The target was a DUF4177 domain-containing protein from Streptomycetaceae, or possibly one domain of it: MGFLNNAKAEVATQEAKKAYQQGRQVLTFKIIEANVSHRTTGVMSGVGEQIEAIEAEGWALYNMCAAEGKALSGDRSALICLFRRR

The starting design was a minibinder of 93 residues: SYLESARDDFFATVDGVDKGEADILDLLMAAFNLLEAIQQSKTASLKRKLQVAKEAAAALTRQSKPVKDGEILRIMRKVIREYQKTIASIENN

The predicted pose of the binder on its target:
């Protein structure tokens, strides 16, 4: 649990650094939900950590939407995050 | 199954890295998703989980050999270690 969330945030940091060093003005990043609250509410494990890791590298979250995952009946959802250079 | 989809995606990404069409960061994310699928699968046999974990660990080890970026290599070694722990856990049942 903690390893995967931390490792994903570390990779997100590297992706954000790469895009920033390339001079990109926009970064789009797809986050696959590790676990969704089973009923109605709950913390999305790992998502906040990845967003925070990216924002720490000079990006600001501008918009986010959910996308339907087609891997095996939608067991997992995707979040499409749009970041702008700060 | 999500396990089989994650495995297929992981090995497609390995192939992409070999061809210069994907980078190592893509492979690492696929490796994390596959490890999660192995750990969470309720439907795959222990034998199948073991096979997939061993295949993935071997591929990651091979892909790590030419990596020069120290931070990326550190992350790669961490995920390989977690695959090895998962393998050991399955084998000790």

The site was largely helical. It combined a hydrophobic surface, formed by target Phe3, Leu4, Ala7 and Val11, with the charged side chains of target Lys8, Glu10, Glu15 and Lys18. The binder met these mainly through helices 2 and 4, while helix 1 reached target Leu72 and Arg76.

All structures were predicted, and changes in binding were computed from them rather than measured. Each round compared one swap in the binder with the parent, the best design up to that point.

## Round 1: S1F

Ser1, at the binder's N-terminus, only grazed target Leu72. The binder bearing S1F was predicted to perform like the parent, and the swap was not kept. Phe1 found no lasting partner, although binder Glu71 gained contact with target Gln14. The chain end was probably too mobile to make use of an aromatic ring.

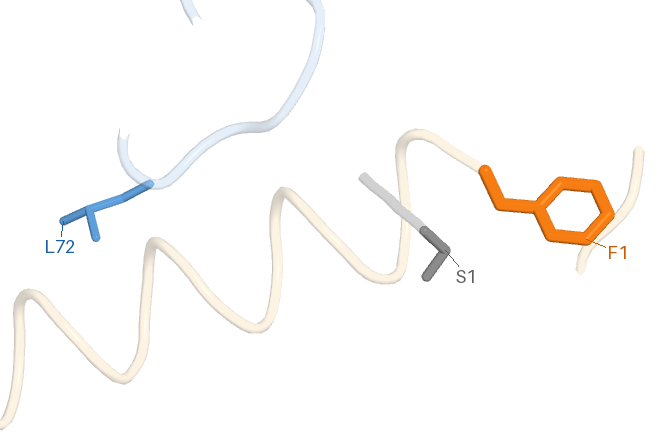
The S1F swap beside target Leu72, with the old side chain in gray, the new one in orange and the target in blue. The close-ups each come from a single predicted structure, whose polar contacts are dashed; the description keeps to bonds found in a majority of the models.

## Round 2: L28W

Leu28, in binder helix 2, rested against target Val11. With L28W, the modelled association seemed to deteriorate, so leucine stayed. The variant could not be placed reliably on the target, leaving no contacts to explain the loss. The indole may have been too bulky for the space beside Val11.

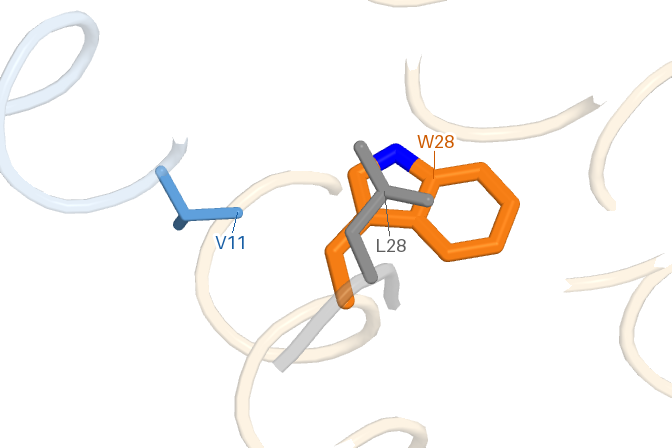
The L28W swap beside target Val11.

## Round 3: R74K

Arg74, in binder helix 4, formed a salt bridge with target Glu10. Binding after R74K was expected to be comparable, and the parent stood. Lys74 kept the charge but made no consistent contact, while binder Ile75 came against target Val11. Either the bridge contributed little or the new packing offset its loss.

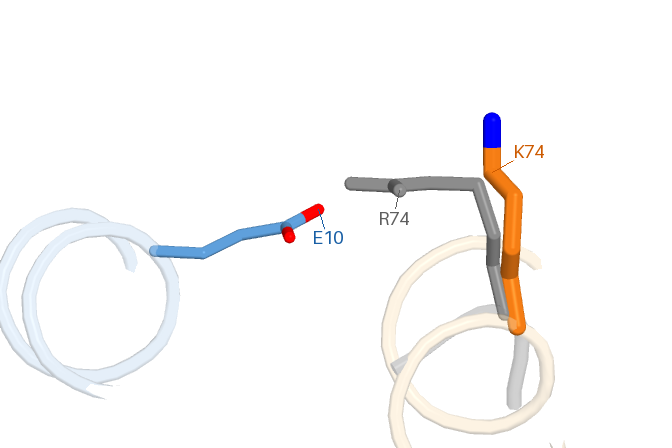
The R74K swap with target Glu10.

## Round 4: I75F

Ile75, also in binder helix 4, lay just within reach of target Glu10 and Val11. The binder bearing I75F was predicted to underperform the parent and was set aside. Its position on the target was uncertain, so the cause is unclear, but a rigid ring may have crowded the interface or the binder's own helices.

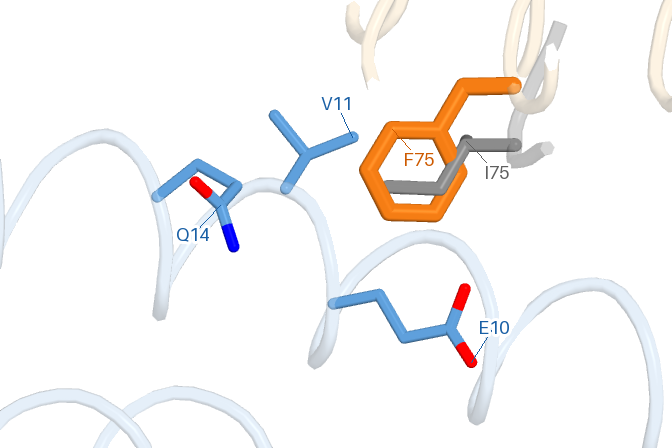
The I75F swap among target Glu10, Val11 and Gln14.

## Round 5: Q39S

Gln39, in binder helix 2, brushed target Leu4. With Q39S, the computed association seemed to hold, and the parent was retained. The shorter serine had no persistent contact with the target, which suggested that the glutamine had added little.

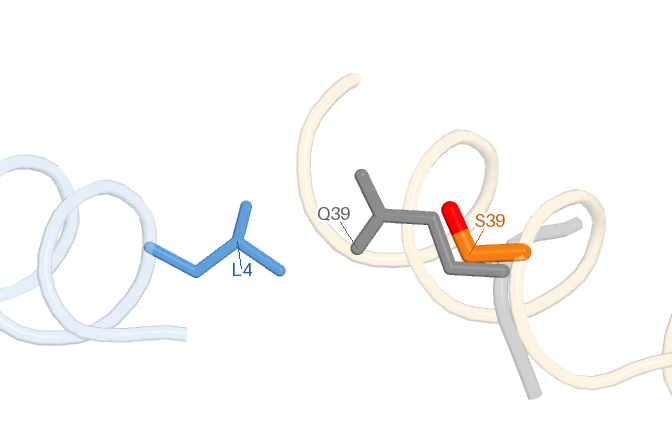
The Q39S swap near target Leu4.

## Round 6: K78Y

Lys78, in binder helix 4, lay against target Phe3 and formed a salt bridge with target Glu10. Binding after K78Y was predicted to be better, and this variant became the parent. Tyr78 gave up those contacts and settled on target Ala7. Elsewhere, binder Met29 reached target Phe29, and binder Glu36 left target Ala34. Covering the small alanine with a ring may have improved the fit, although the shifts along helix 2 could also have contributed.

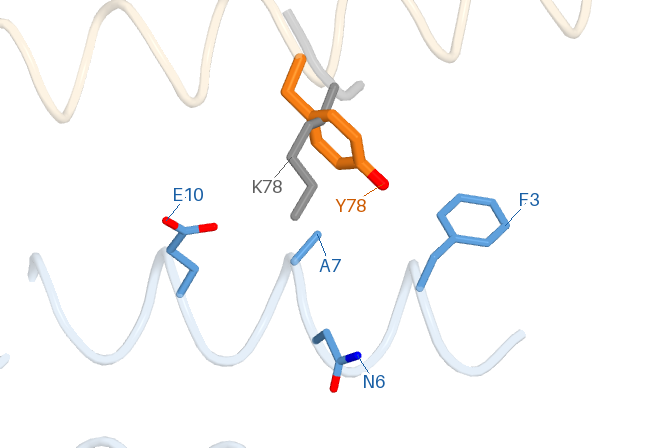
The K78Y swap with target Phe3, Asn6, Ala7 and Glu10.

## Round 7: M29D

Met29, in binder helix 2, nestled against target Lys8, Val11 and Phe29. The binder bearing M29D was predicted to fall far below the parent and was discarded. No dependable arrangement of the complex emerged. Aspartate probably removed nonpolar packing and put a charge where shedding water would be costly, despite the nearby target lysine.

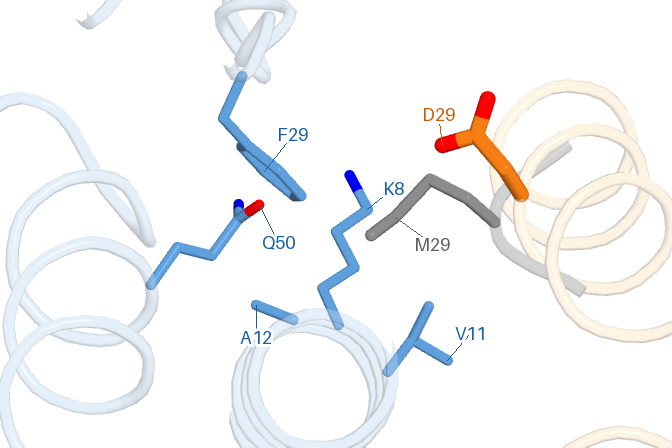
The M29D swap among target Lys8, Val11, Ala12, Phe29 and Gln50.

## Round 8: F32L

Phe32, in binder helix 2, contacted target Ala7, Lys8 and Val11. With F32L, the modelled association seemed to improve, and the swap was carried forward alongside K78Y. Leu32 stayed against target Ala7 and Lys8 but exchanged Val11 for Phe3. A smaller side chain that remained hydrophobic may have let the binder sit more comfortably along the target helix.

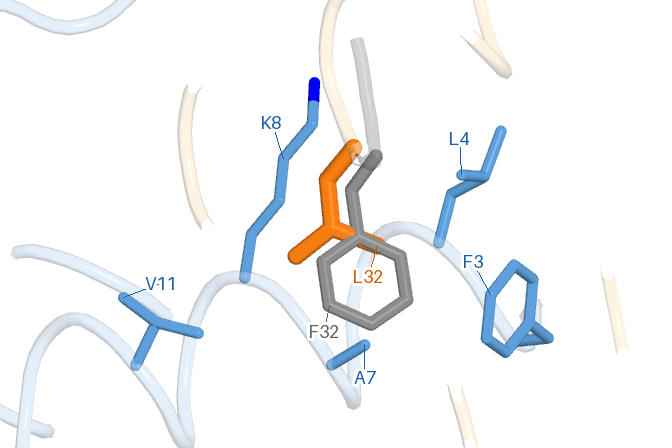
The F32L swap among target Phe3, Leu4, Ala7, Lys8 and Val11.

## Round 9: D26N

Asp26, in binder helix 2, sat near target Glu15, which is also negatively charged. Binding after D26N was expected to be similar, and the swap was not adopted. Asn26 replaced the apparent repulsion with a hydrogen bond to Glu15. Water may have screened the original charges enough to leave little to gain.

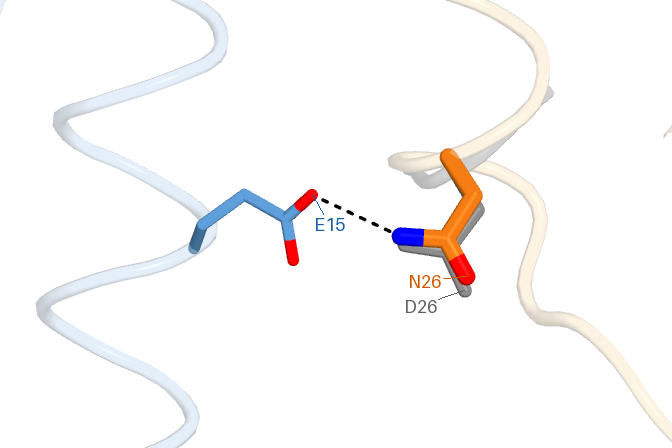
The D26N swap beside target Glu15.

## Round 10: Q40L

Gln40, in binder helix 2, was hydrogen-bonded to target Arg76. The binder bearing Q40L was predicted to match the parent, which remained in place. Leu40 touched target Met1 instead. Binder Tyr2 lost contact with target Leu72, binder Ser5 lost its hydrogen bond to the backbone of target Ala71, and binder Leu32 left target Phe3. These changes may have cancelled out, or each may have been minor.

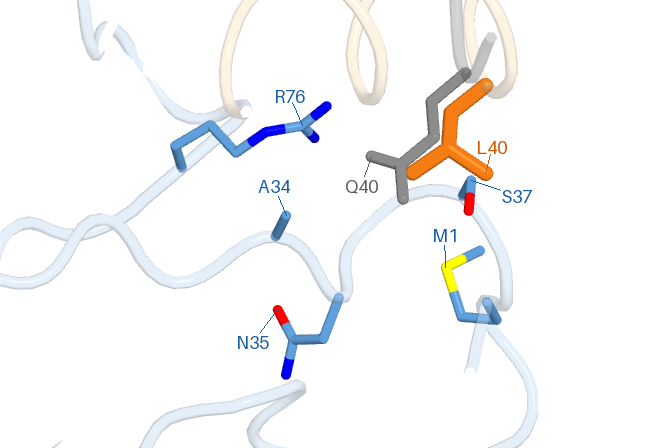
The Q40L swap with target Met1, Ala34, Asn35, Ser37 and Arg76.

## Round 11: E71P

Glu71, in binder helix 4, held its carboxylate near that of target Glu10. With E71P, the computed association appeared unchanged, and glutamate was kept. Pro71 leaned on target Gln14, but the salt bridge from binder Arg74 to target Glu10 disappeared, perhaps offsetting any relief from repulsion. Proline was probably tolerated because it lay near the start of the helix.

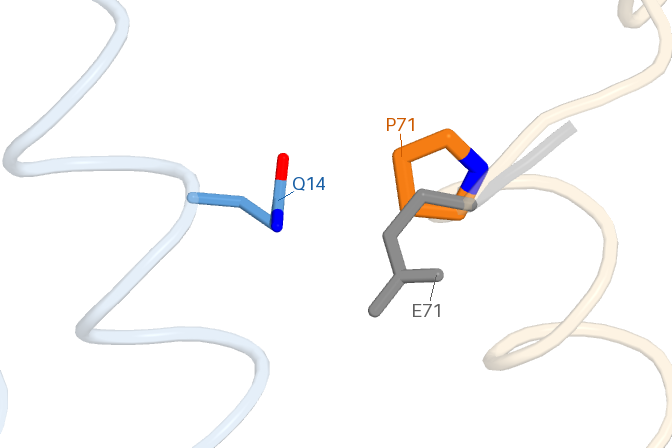
The E71P swap beside target Gln14.

## Round 12: Q40S

Binder Gln40, with its hydrogen bond to target Arg76, was next replaced by serine. Binding after Q40S was predicted to be comparable, and the parent stood. Ser40 also bonded to Arg76. Since leucine had fared as well without this bond, it did not appear essential.

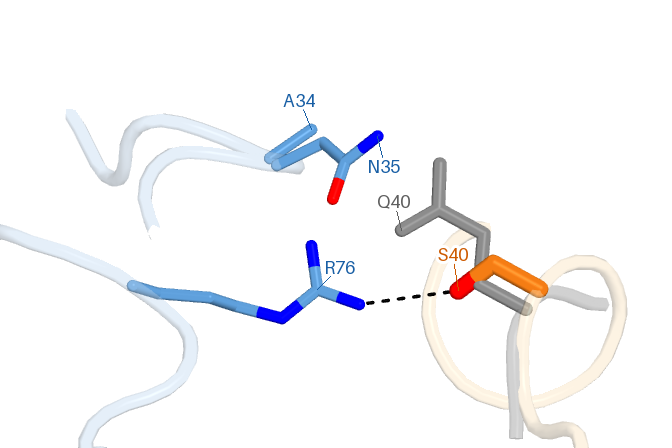
The Q40S swap with target Ala34, Asn35 and Arg76.

## Round 13: L28K

Binder Leu28 still lay against target Val11 when it was exchanged for lysine. The binder bearing L28K was predicted to underperform the parent by a wide margin and was dropped. Lys28 remained on Val11, but binder Tyr2, Ser5 and Gln40 lost their contacts with target Leu72, Ala71 and Arg76, respectively. A charge on this nonpolar surface was probably costly and may have shifted the whole binder. Together with L28W, the result suggested a need for a hydrophobic side chain of moderate size.

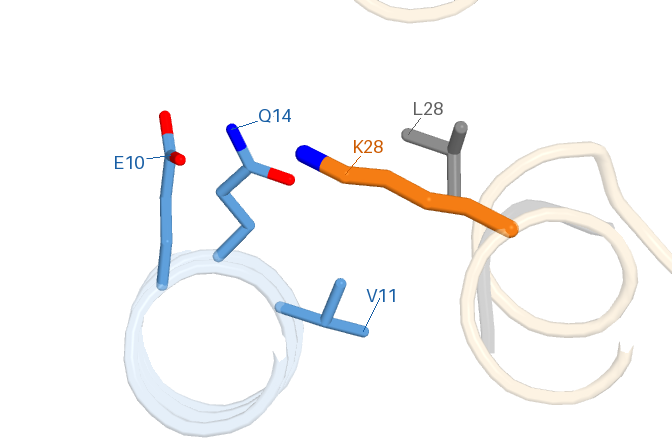
The L28K swap among target Glu10, Val11 and Gln14.

## Round 14: D23K

Asp23, in the binder loop before helix 2, formed a salt bridge with target Lys18 but also lay near the acidic target Glu15. With D23K, the modelled association seemed to hold, and the parent was unchanged. Lys23 paired with Glu15, while target Lys18 gained packing from binder Leu25 and a salt bridge from binder Asp69. With both charges on offer, the target could apparently accommodate either sign here.

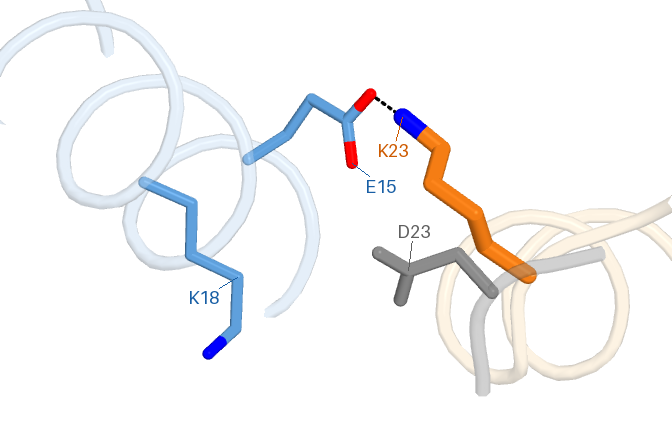
The D23K swap with target Glu15 and Lys18.

## Round 15: Q39N

Binder Gln39, still in glancing contact with target Leu4, was shortened to asparagine. Binding after Q39N was expected to be much the same, and the swap was not retained. Asn39 skimmed target Phe3 and Leu4, and binder Leu32 lost its contact with Phe3. As with serine, the position seemed too peripheral to matter much.

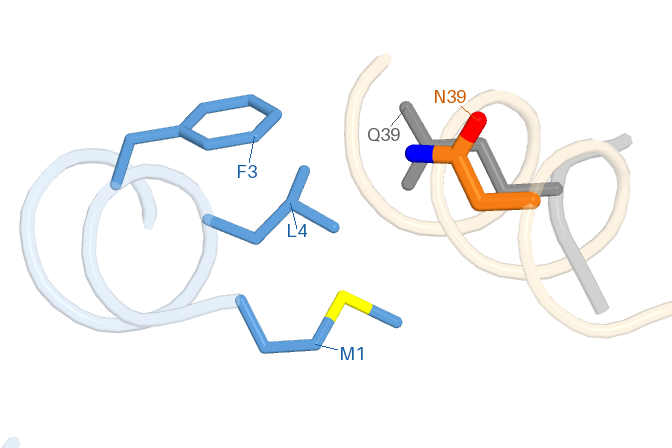
The Q39N swap near target Met1, Phe3 and Leu4.

## Round 16: E82Y

Glu82, in binder helix 4, lay alongside target Phe3. The binder bearing E82Y was predicted to perform like the parent and was not taken further. Tyr82 met the same phenylalanine. The methylene groups of glutamate may already have supplied what packing was useful there.

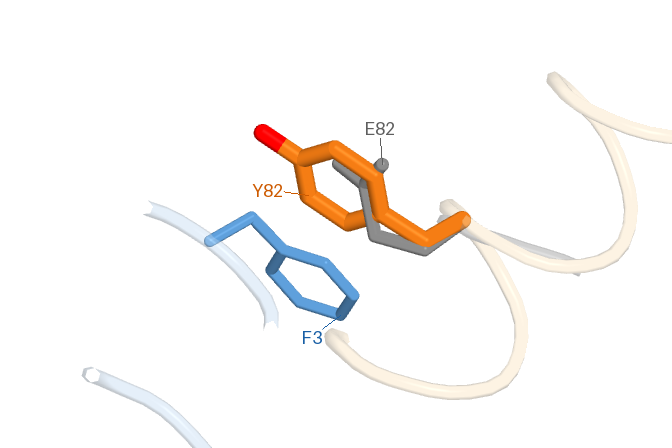
The E82Y swap beside target Phe3.

## Round 17: Y78K

In the parent carrying Leu32, binder Tyr78 rested on target Phe3 rather than Ala7. With Y78K, which restored the starting residue, the computed association seemed to improve, and the variant became the parent. Lys78 kept the contact with Phe3 and added a hydrogen bond to target Asn6 and a salt bridge with target Glu10. Its long aliphatic stem and charged tip plausibly suited this mixed surface. Tyrosine had been preferred with binder Phe32 and lysine with Leu32, which suggested that the two positions were coupled.

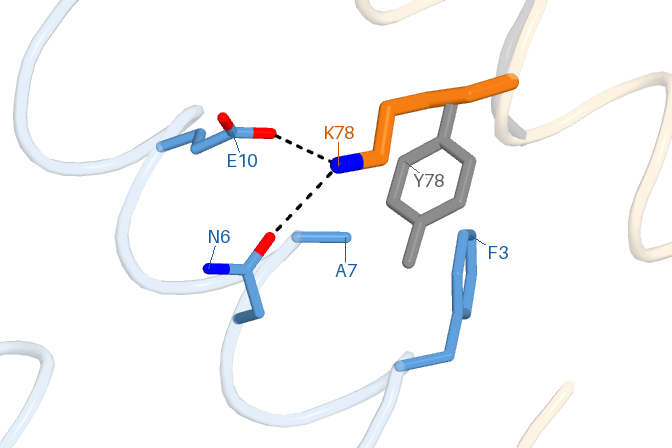
The Y78K swap with target Phe3, Asn6, Ala7 and Glu10.

## The resulting design

The best design of the series had this sequence: SYLESARDDFFATVDGVDKGEADILDLLMAALNLLEAIQQSKTASLKRKLQVAKEAAAALTRQSKPVKDGEILRIMRKVIREYQKTIASIENN

Its predicted binding was far better than that of the starting design, and its interface was modelled with confidence. Because position 78 had returned to lysine, F32L was the only difference between the two and accounted for the net gain.

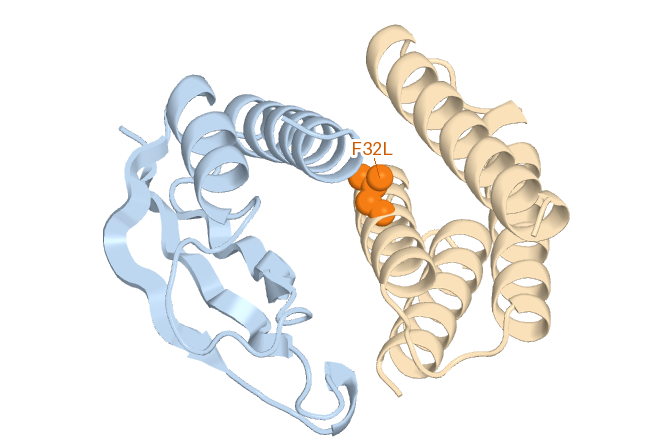
The final complex, with the target in pale blue, the binder in pale orange and the side chain changed by F32L as orange spheres.

The predictions favored an interface built on hydrophobic, aliphatic side chains in binder helix 2: Leu28 against target Val11, Met29 against target Lys8 and Val11, and Leu32 against target Ala7 and Lys8. With Leu32 present, they favored lysine at binder position 78, where it could span target Phe3, Asn6 and Glu10. That preference had reversed with the residue at position 32, so a choice made in one background merited retesting in another. Binder Leu25, Asn33, Leu35 and Glu36 also lined the final interface, but they were never varied and their importance remained untested.

The swaps tried at binder positions 1, 23, 26, 39, 40, 71, 74 and 82 left predicted binding about the same, even when they removed a repulsion or formed a new polar contact. The predictions disfavored larger aromatic rings at binder positions 28 and 75 and, most strongly, charges in the hydrophobic patch over target Val11, whether lysine at binder position 28 or aspartate at position 29.